Antibody Fv design against a Sulfolobales TusA family protein

The target was a TusA family sulfurtransferase from Sulfolobales, possibly one domain of the full protein. Its site spanned a helix, a neighboring strand and nearby loops.

Target sequence: MPQTFTLDLRGKSCDEFMVEISKVLVAMKPGDVLSLTADSDRILCTHQLLKNAPRYLFKGDVVGDHAEITIRRIR

Starting Fv: VH: QVQLQESGPGLVKPSQTLSLTCSFSGFSLSTSRIGVGWIRQPSGKGLEWLAYIDYKDKKDYNPSLKSRLTISKDTSKNQVSLKITSVTAADTAVYFCAREVNGIYFYWGQGTLVTVSS VL: DIQMTQSTSSLSASVGDRVTITCRASQRIGDFLAWYQQKPGKAVKLLIYYANVLKSGVPSRFSGSGSGTDYTLTISSLQQEDFATYFCQQTKNLPLTFGQGTKLEIK

Co-folded model of the target and the binder:
């Protein structure tokens, strides 16, 4: 049964944001999802973190005053 | 939800100043860490980026039009404005405003047609 | 300035077809590329950013690929609602620039 992890990382710097995500990513299994609320400009940080980690895919949208980002572990 | 709506004069005579307003809802420039940009499209042609302004009042303009463009914001009204001076027929286009994050335009208005004609 | 070229101005396809639309940058832009869909009388929609990241709510039949200077947008099984003009945009350097568009016509 895939798990969904949830974090609210609004107000974090890009470095703090990437550290907090990484803690969850290492615990995820294939099929698991991390659902994030973050400041709108953290979409770039997410891309920077994951562009060389092909076992994760992310999608994102800028909603209201924040971003909603979903990271899925595929392998 | 995020919505943007352009308003403009519809018709402008050559040599006059074109004034456009983007009114938006569902976000605020003061708190959203984002910007708003203007893009135009002449009939049957491609998209041309004009300008943007961000939450910190950083402004950037297309250098090919920079001497004629002024972008400004009114954060309390959730509005961004664009002025284009000394218009010609080449400025006839549909004008869009759009919500910008990192050079990416996540949400666009419907566009407003501006015609420059004698 | 970075020029974005979409070599095909229009193409026709049938519902169910796999369609690819190409875009080339005049210099390396890495992953800093977005794809947009434009339908007459409607707001432009963002489909893909950073070359291959799907915006939330965009159907999974859309995908993007490429890096460096050559990029593609793929629709794996064309639907009736996919009739539109598609634009690429580089997001690396100012001025932001768009491809001239590819009009997709459905038979």
């Amino acid at each position: 049964m895939p798990q969904t992890f949830t974090l609210d990382l609004r107000g974090k710097s890009c470095d703090e944001f990437m550290v907090e995500i990484s803690k969850v990513l290492v615990a995820m299994k294939p099929g698991d999802v991390l659902s994030l609320t973050a400041d709108s400009d953290r979409i770039l940080c997410t891309h920077q973190l994951l562009k060389n980690a092909p076992r994760y895919l992310f999608k994102g949208d800028v909603v209201g005053d924040h971003a909603e980002i979903t990271i899925r572990r595929i392998r | 939800q995020v919505q943007l709506q352009e308003s403009g004069p519809g018709l402008v005579k050559p040599s006059q100043t074109l004034s456009l307003t983007c009114s938006f809802s569902g976000f605020s420039l003061s708190t959203s860490r984002i910007g708003v940009g203007w893009i135009r499209q002449p009939s049957g042609k491609g998209l041309e980026w004009l300008a943007y302004i961000d939450y910190k009042d950083k402004k950037d303009y297309n250098p090919s039009l920079k001497s004629r463009l002024t972008i400004s914001k009114d954060t309390s009204k959730n509005q961004v404005s664009l002025k284009i001076t000394s218009v010609t027929a080449a400025d006839t286009a549909v004008y869009f405003c759009a919500r910008e994050v990192n050079g990416i335009y996540f949400y666009w208005g419907q566009g407003t047609l501006v015609t420059v004609s004698s | 300035d970075i020029q974005m070229t979409q070599s095909t101005s229009s193409l026709s396809a049938s519902v169910g077809d796999r369609v690819t639309i190409t875009c080339r940058a005049s210099q390396r832009i890495g992953d800093f590329l977005a794809w947009y869909q434009q339908k007459p009388g409607k707001a432009v929609k963002l489909l893909i950013y950073y070359a291959n990241v799907l915006k939330s709510g965009v159907p999974s039949r859309f995908s993007g690929s490429g890096s460096g200077t050559d990029y593609t947008l793929t629709i794996s099984s064309l639907q009736q609602e996919d009739f539109a003009t598609y634009f690429c945009q580089q997001t690396k350097n100012l001025p932001l620039t768009f491809g001239q568009g590819t009009k997709l016509e459905i038979k």

The helical side of the site ran from Ser40 to Lys51, just after Asp39, and the strand from Phe58 to Val62 led into a loop carrying Asp65. Antibody residues are marked HC (heavy chain) or LC (light chain) and numbered sequentially along each chain; unmarked residues are the target's. All structures and binding effects described here were computed, not measured. Each design was compared with the baseline, the best design up to that point.

The first design combined HC T31S/I34E with LC V53T. HC Thr31 had hydrogen bonded to Asp65, HC Ile34 had grazed Ser40, and LC Val53 had rested against Phe58. Predicted binding was improved, and this became the baseline. HC Ser31 and LC Thr53 kept their predecessors' contacts, while HC Glu34 lay against Asp41 despite their shared charge. HC Ser32 gained a hydrogen bond to Asp65 and HC Arg33 a backbone bond to Ser40, but HC Arg99 let go of Val62 and Gly64. CDR-H1 may have settled more favorably, though no single swap could be credited.

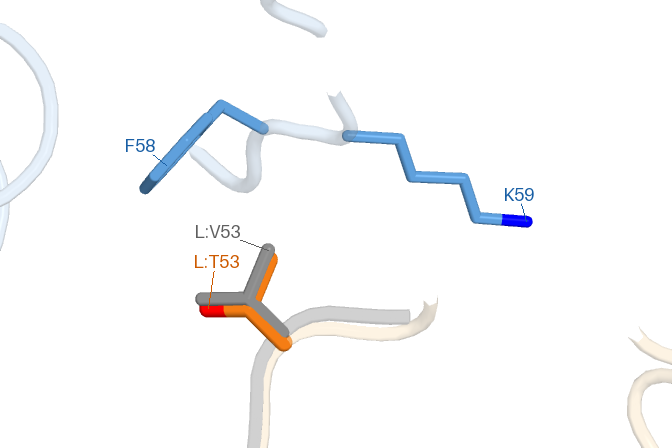
LC V53T beside Phe58 and Lys59, with the old side chain gray, the new one orange and target residues blue. Each close-up shows one of several predicted models, with close polar atoms joined by dashes; the text goes by what most predictions agree on, which may be fewer bonds.

HC R33K changed an arginine that formed salt bridges with Asp39 and Asp41, close to the positive Arg42. Predicted binding was unchanged, and the baseline stayed. Lysine touched both aspartates but bridged only to Asp39, suggesting that the bridge to Asp41 was dispensable.

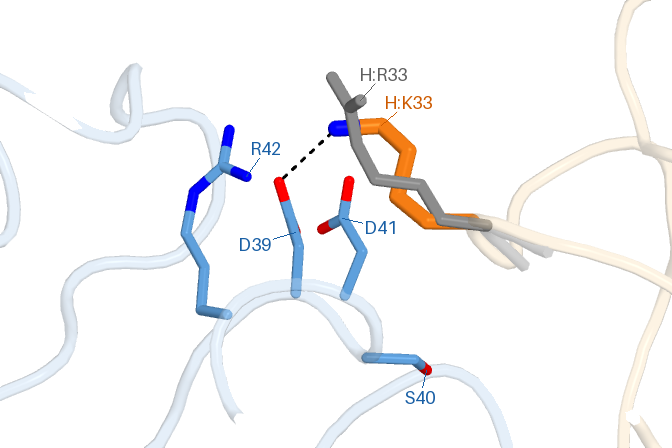
HC R33K near Asp39, Ser40, Asp41 and Arg42.

LC L54D replaced a CDR-L2 leucine lying against Lys59. The design ranked better and became the baseline. Aspartate kept that contact, and LC Lys55 now leaned on Asp61. A negative side chain probably suited the neighborhood of Lys59 better than a hydrophobic one, although no salt bridge appeared between them.

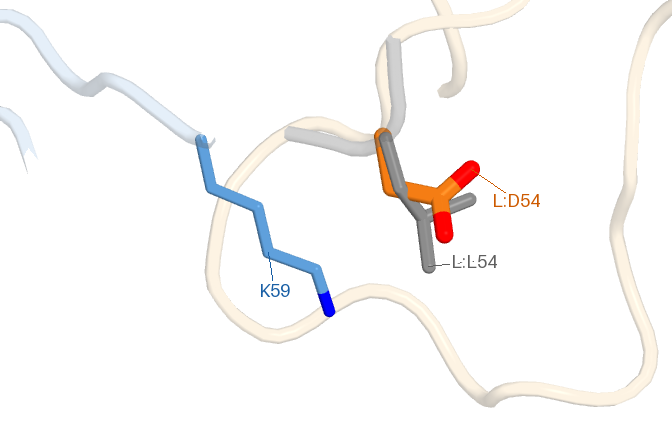
LC L54D next to Lys59.

LC Y49F removed the hydroxyl from a framework tyrosine that touched Ile43, Phe58 and Gly60 and hydrogen bonded to the Gly60 backbone. The swap brought a predicted gain and was carried forward. Phenylalanine preserved the ring contacts. In CDR-H3, HC Val101 reached Ile43, HC Phe106 reached Asp61, and HC Asn102 traded contact with Leu44 for a hydrogen bond to the Asp41 backbone, while HC Tyr107 left Val62. Burying a hydroxyl costs its interactions with water, and here its hydrogen bond may not have repaid that cost.

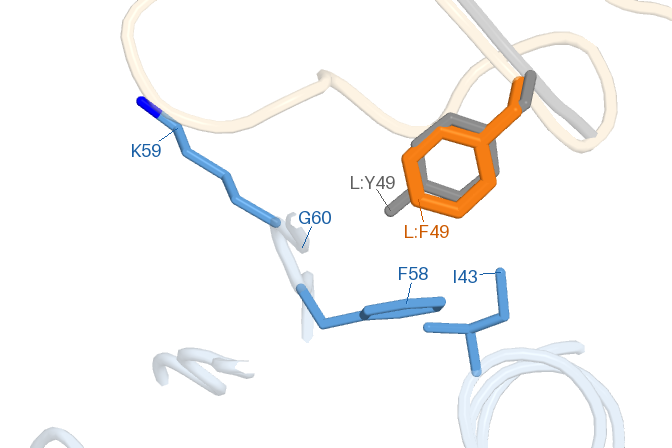
LC Y49F among Ile43, Phe58, Lys59 and Gly60.

HC S31T restored the original threonine where serine hydrogen bonded to Asp65. It ranked about the same, so serine stayed. Threonine made the same bond, and its extra methyl group apparently mattered little.

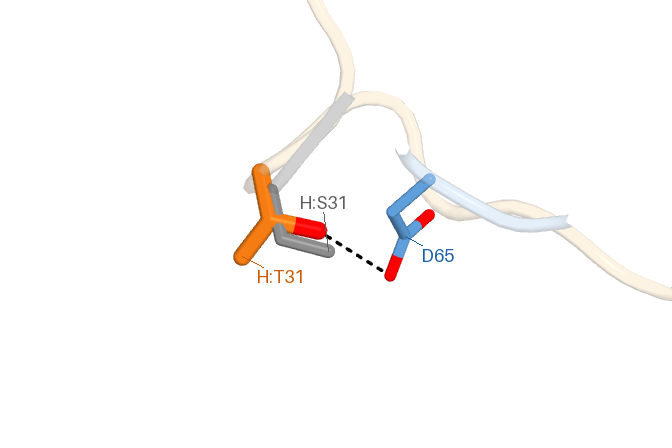
HC S31T beside Asp65.

HC S28Y put an aromatic ring on a residue whose backbone hydrogen bonded to Asp65. Predicted binding was greatly reduced, and the swap was dropped. The backbone bond survived, but hydrogen bonds from HC Ser32 to Asp65 and from HC Asn102 to Asp41 disappeared. The bulky ring may have disturbed how the loops sat on the target.

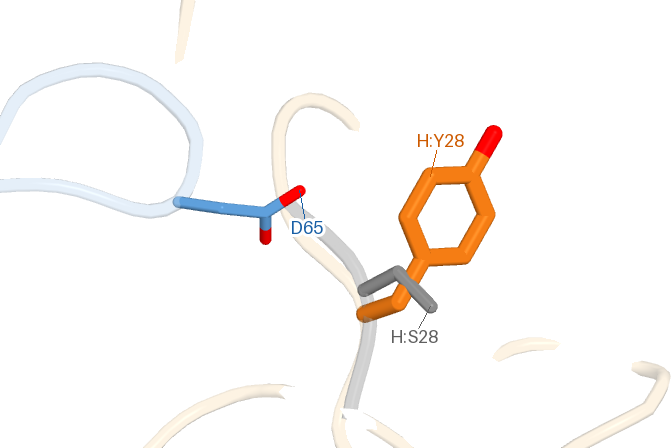
HC S28Y beside Asp65.

HC V101I enlarged a CDR-H3 valine nestled against Ser40, Ile43 and Val62. This design was predicted to bind worse and was set aside. Isoleucine touched the same residues, so the contacts did not explain the loss; the space may have been too tight for an extra carbon.

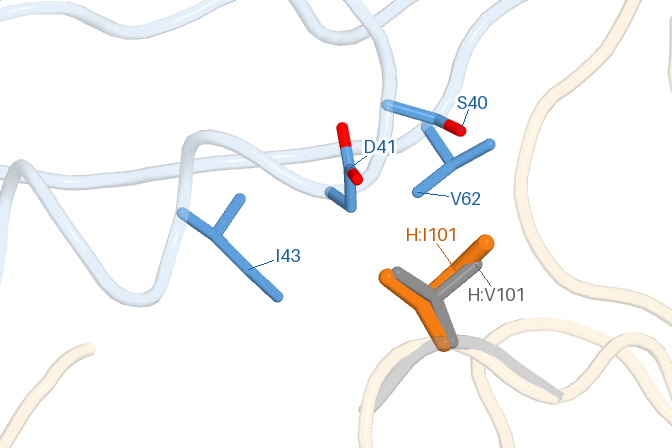
HC V101I among Ser40, Asp41, Ile43 and Val62.

HC F106L replaced a ring that spanned Ile43, Asp61 and Val62. A large predicted loss followed, and phenylalanine stayed. Leucine reached only Val62, HC Val101 lost its own contact with Val62, and LC Ser56 lost a hydrogen bond to the Gly60 backbone. The broad ring probably filled the space between helix and strand in a way that leucine could not.

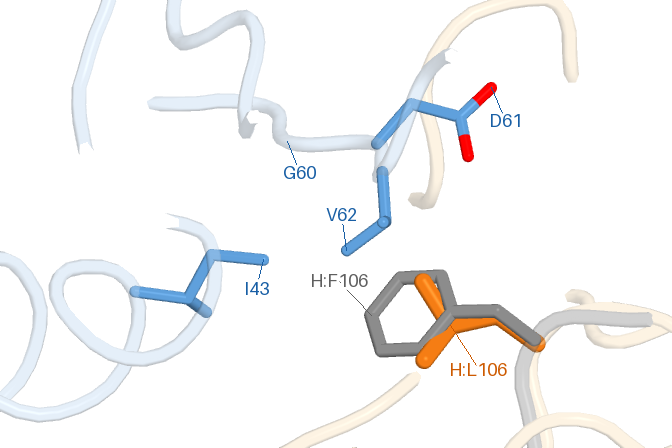
HC F106L with Ile43, Gly60, Asp61 and Val62.

HC E34R reversed the charge of a glutamate close to Asp41. Predicted binding held level, leaving the baseline as it was. Arginine formed a salt bridge with Asp41, which HC Val101 now also touched. The cost of desolvating and ordering the charged pair may have offset its attraction.

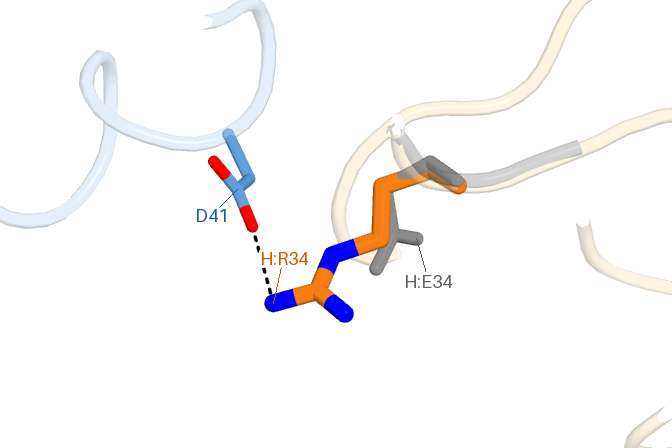
HC E34R next to Asp41.

HC S28N/S32Y was combined with LC Y50S. Both serines had hydrogen bonded to Asp65, and LC Tyr50 had covered Ile43, Leu44 and His47. The design ranked far worse and was not kept. HC Asn28 had no lasting contact, HC Tyr32 only brushed Asp39, Asp41 and Arg42, and LC Ser50 retained just His47. HC Arg33 also lost its bridge to Asp39, although HC Glu34 and HC Arg99 gained hydrogen bonds. Uncovering the helix and loosening CDR-H1 were both plausible causes, but their effects could not be separated.

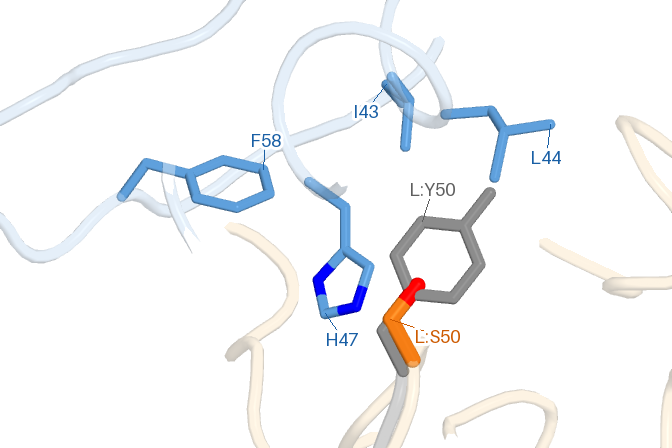
LC Y50S with Ile43, Leu44, His47 and Phe58.

Another design joined HC S32Y/Y107N with LC Y50S. In the baseline, HC Ser32 bonded to Asp65, HC Tyr107 bonded to and lay against Asp61, and LC Tyr50 covered the helix. The combination was predicted to impair binding severely and was discarded. It could not be placed reliably on the target, so its contacts were unknown. Removing aromatic contacts from both helix and strand may have contributed, but no individual swap could be blamed.

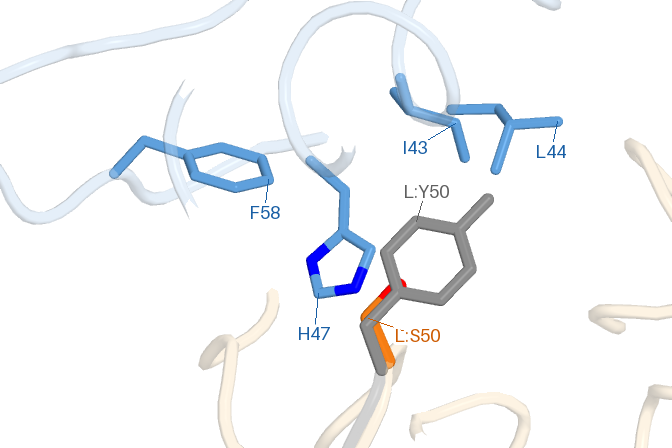
LC Y50S near Ile43, Leu44, His47 and Phe58, with the variant overlaid on the baseline pose.

HC S28E placed an acid at the serine whose backbone bonded to Asp65. Predicted binding was reduced, and serine was retained. The backbone bond persisted and HC Phe27 gained contact with Gly64, while HC Ser32 lost its bond to Asp65. Repulsion from Asp65 was possible, but the loss with neutral tyrosine suggested a broader preference for a small residue.

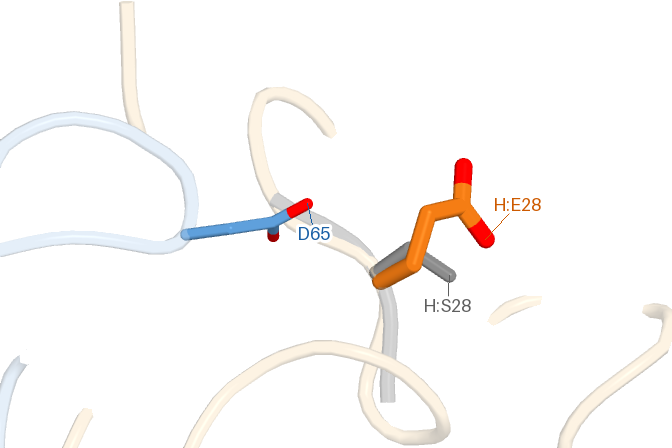
HC S28E beside Asp65.

LC F32D exchanged a CDR-L1 ring resting on Leu44 for a short acid. There was no clear predicted gain or loss, and the baseline stood. Aspartate made no persistent target contact, and HC Glu34 was no longer close to Asp41. The ring's contact with Leu44 seemed to contribute little.

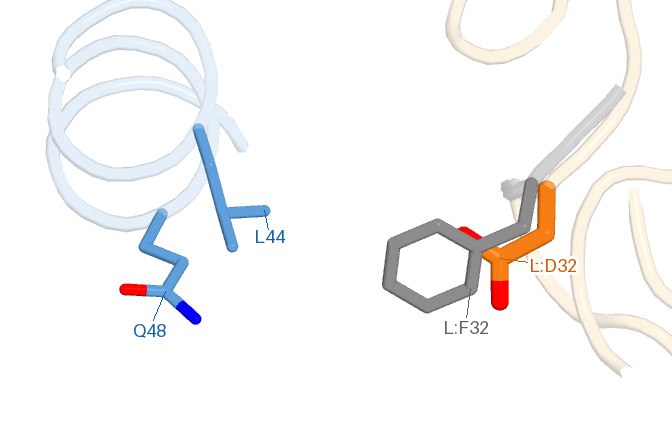
LC F32D near Leu44 and Gln48.

HC R33K was tried again on the updated baseline, where arginine still bridged to Asp39 and Asp41. It ranked about level and was not adopted. Lysine kept the Asp39 bridge, touched Asp41 and bonded through its backbone to Ser40. Either positive side chain appeared to suit this acidic patch.

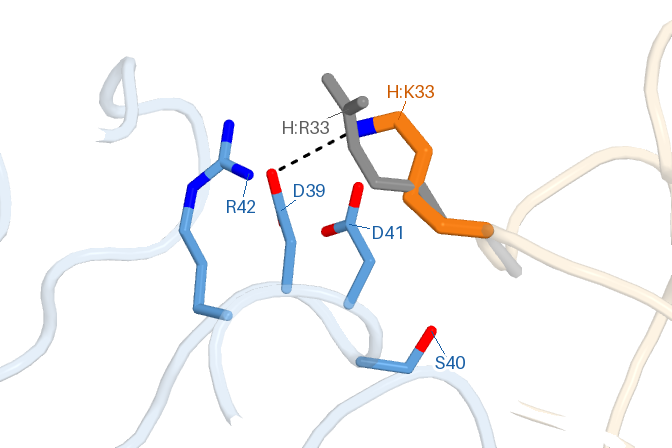
HC R33K with Asp39, Ser40, Asp41 and Arg42.

HC S32K replaced the serine that touched and hydrogen bonded to Asp65. Predicted binding was essentially unchanged, so serine remained. Lysine left Asp65 and only skimmed Asp39, while HC Glu34 bonded to Ser40, HC Arg99 bonded to the Gly64 backbone, and HC Tyr107 reached Val62. These contacts may have compensated. The result also cautioned against blaming the HC Ser28 losses solely on the missing HC Ser32 bond.

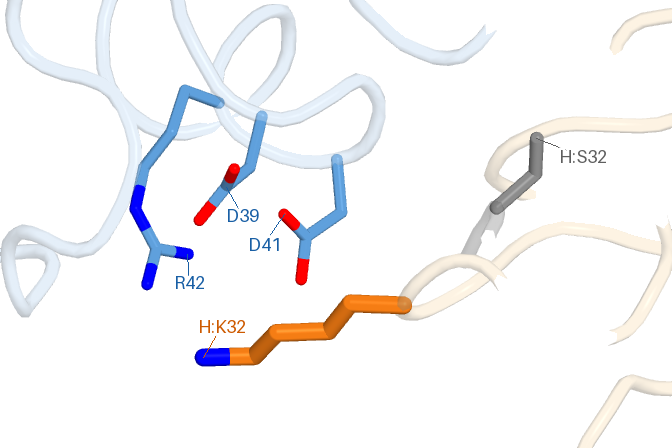
HC S32K near Asp39, Asp41 and Arg42, with the baseline binder overlaid on the new pose.

HC V101Q introduced a longer, polar side chain where valine met Ser40, Ile43 and Val62. The design was predicted to bind far worse and was rejected. No dependable arrangement of the complex emerged. Together with the isoleucine result, this suggested a snug, largely hydrophobic space poorly suited to extra length or an amide.

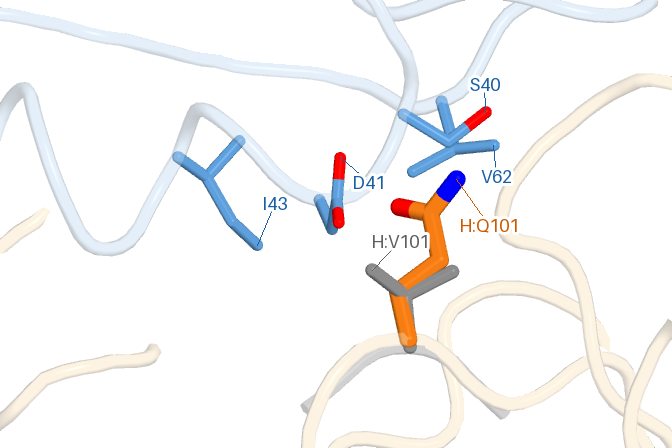
HC V101Q near Ser40, Asp41, Ile43 and Val62, with the variant overlaid on the baseline pose.

The best design overall carried HC T31S/I34E and LC Y49F/V53T/L54D. It ranked far better than the starting Fv, and its interface was predicted with confidence.

Final Fv: VH: QVQLQESGPGLVKPSQTLSLTCSFSGFSLSSSREGVGWIRQPSGKGLEWLAYIDYKDKKDYNPSLKSRLTISKDTSKNQVSLKITSVTAADTAVYFCAREVNGIYFYWGQGTLVTVSS VL: DIQMTQSTSSLSASVGDRVTITCRASQRIGDFLAWYQQKPGKAVKLLIFYANTDKSGVPSRFSGSGSGTDYTLTISSLQQEDFATYFCQQTKNLPLTFGQGTKLEIK

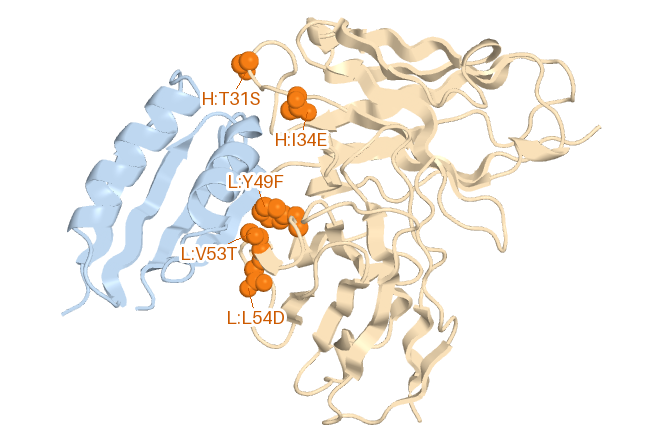
The final complex, with the target pale blue, the binder pale orange and side chains that differ from the start as orange spheres.

The predictions favored a closely fitted hydrophobic center over Ile43, Phe58 and Val62, with a compact valine at HC 101 and phenylalanines at HC 106 and LC 49. LC Tyr50 on the helix and HC Tyr107 on Asp61 looked worth keeping, though they were changed only in combinations. Around that center, the predictions favored a small serine at HC 28 near Asp65 and aspartate over leucine at LC 54 near Lys59. They accepted serine or threonine at HC 31, arginine or lysine at HC 33, and either charge at HC 34, where an added salt bridge brought no predicted gain. The swaps to avoid were larger side chains at HC 28, larger or polar ones at HC 101, and loss of the ring at HC 106.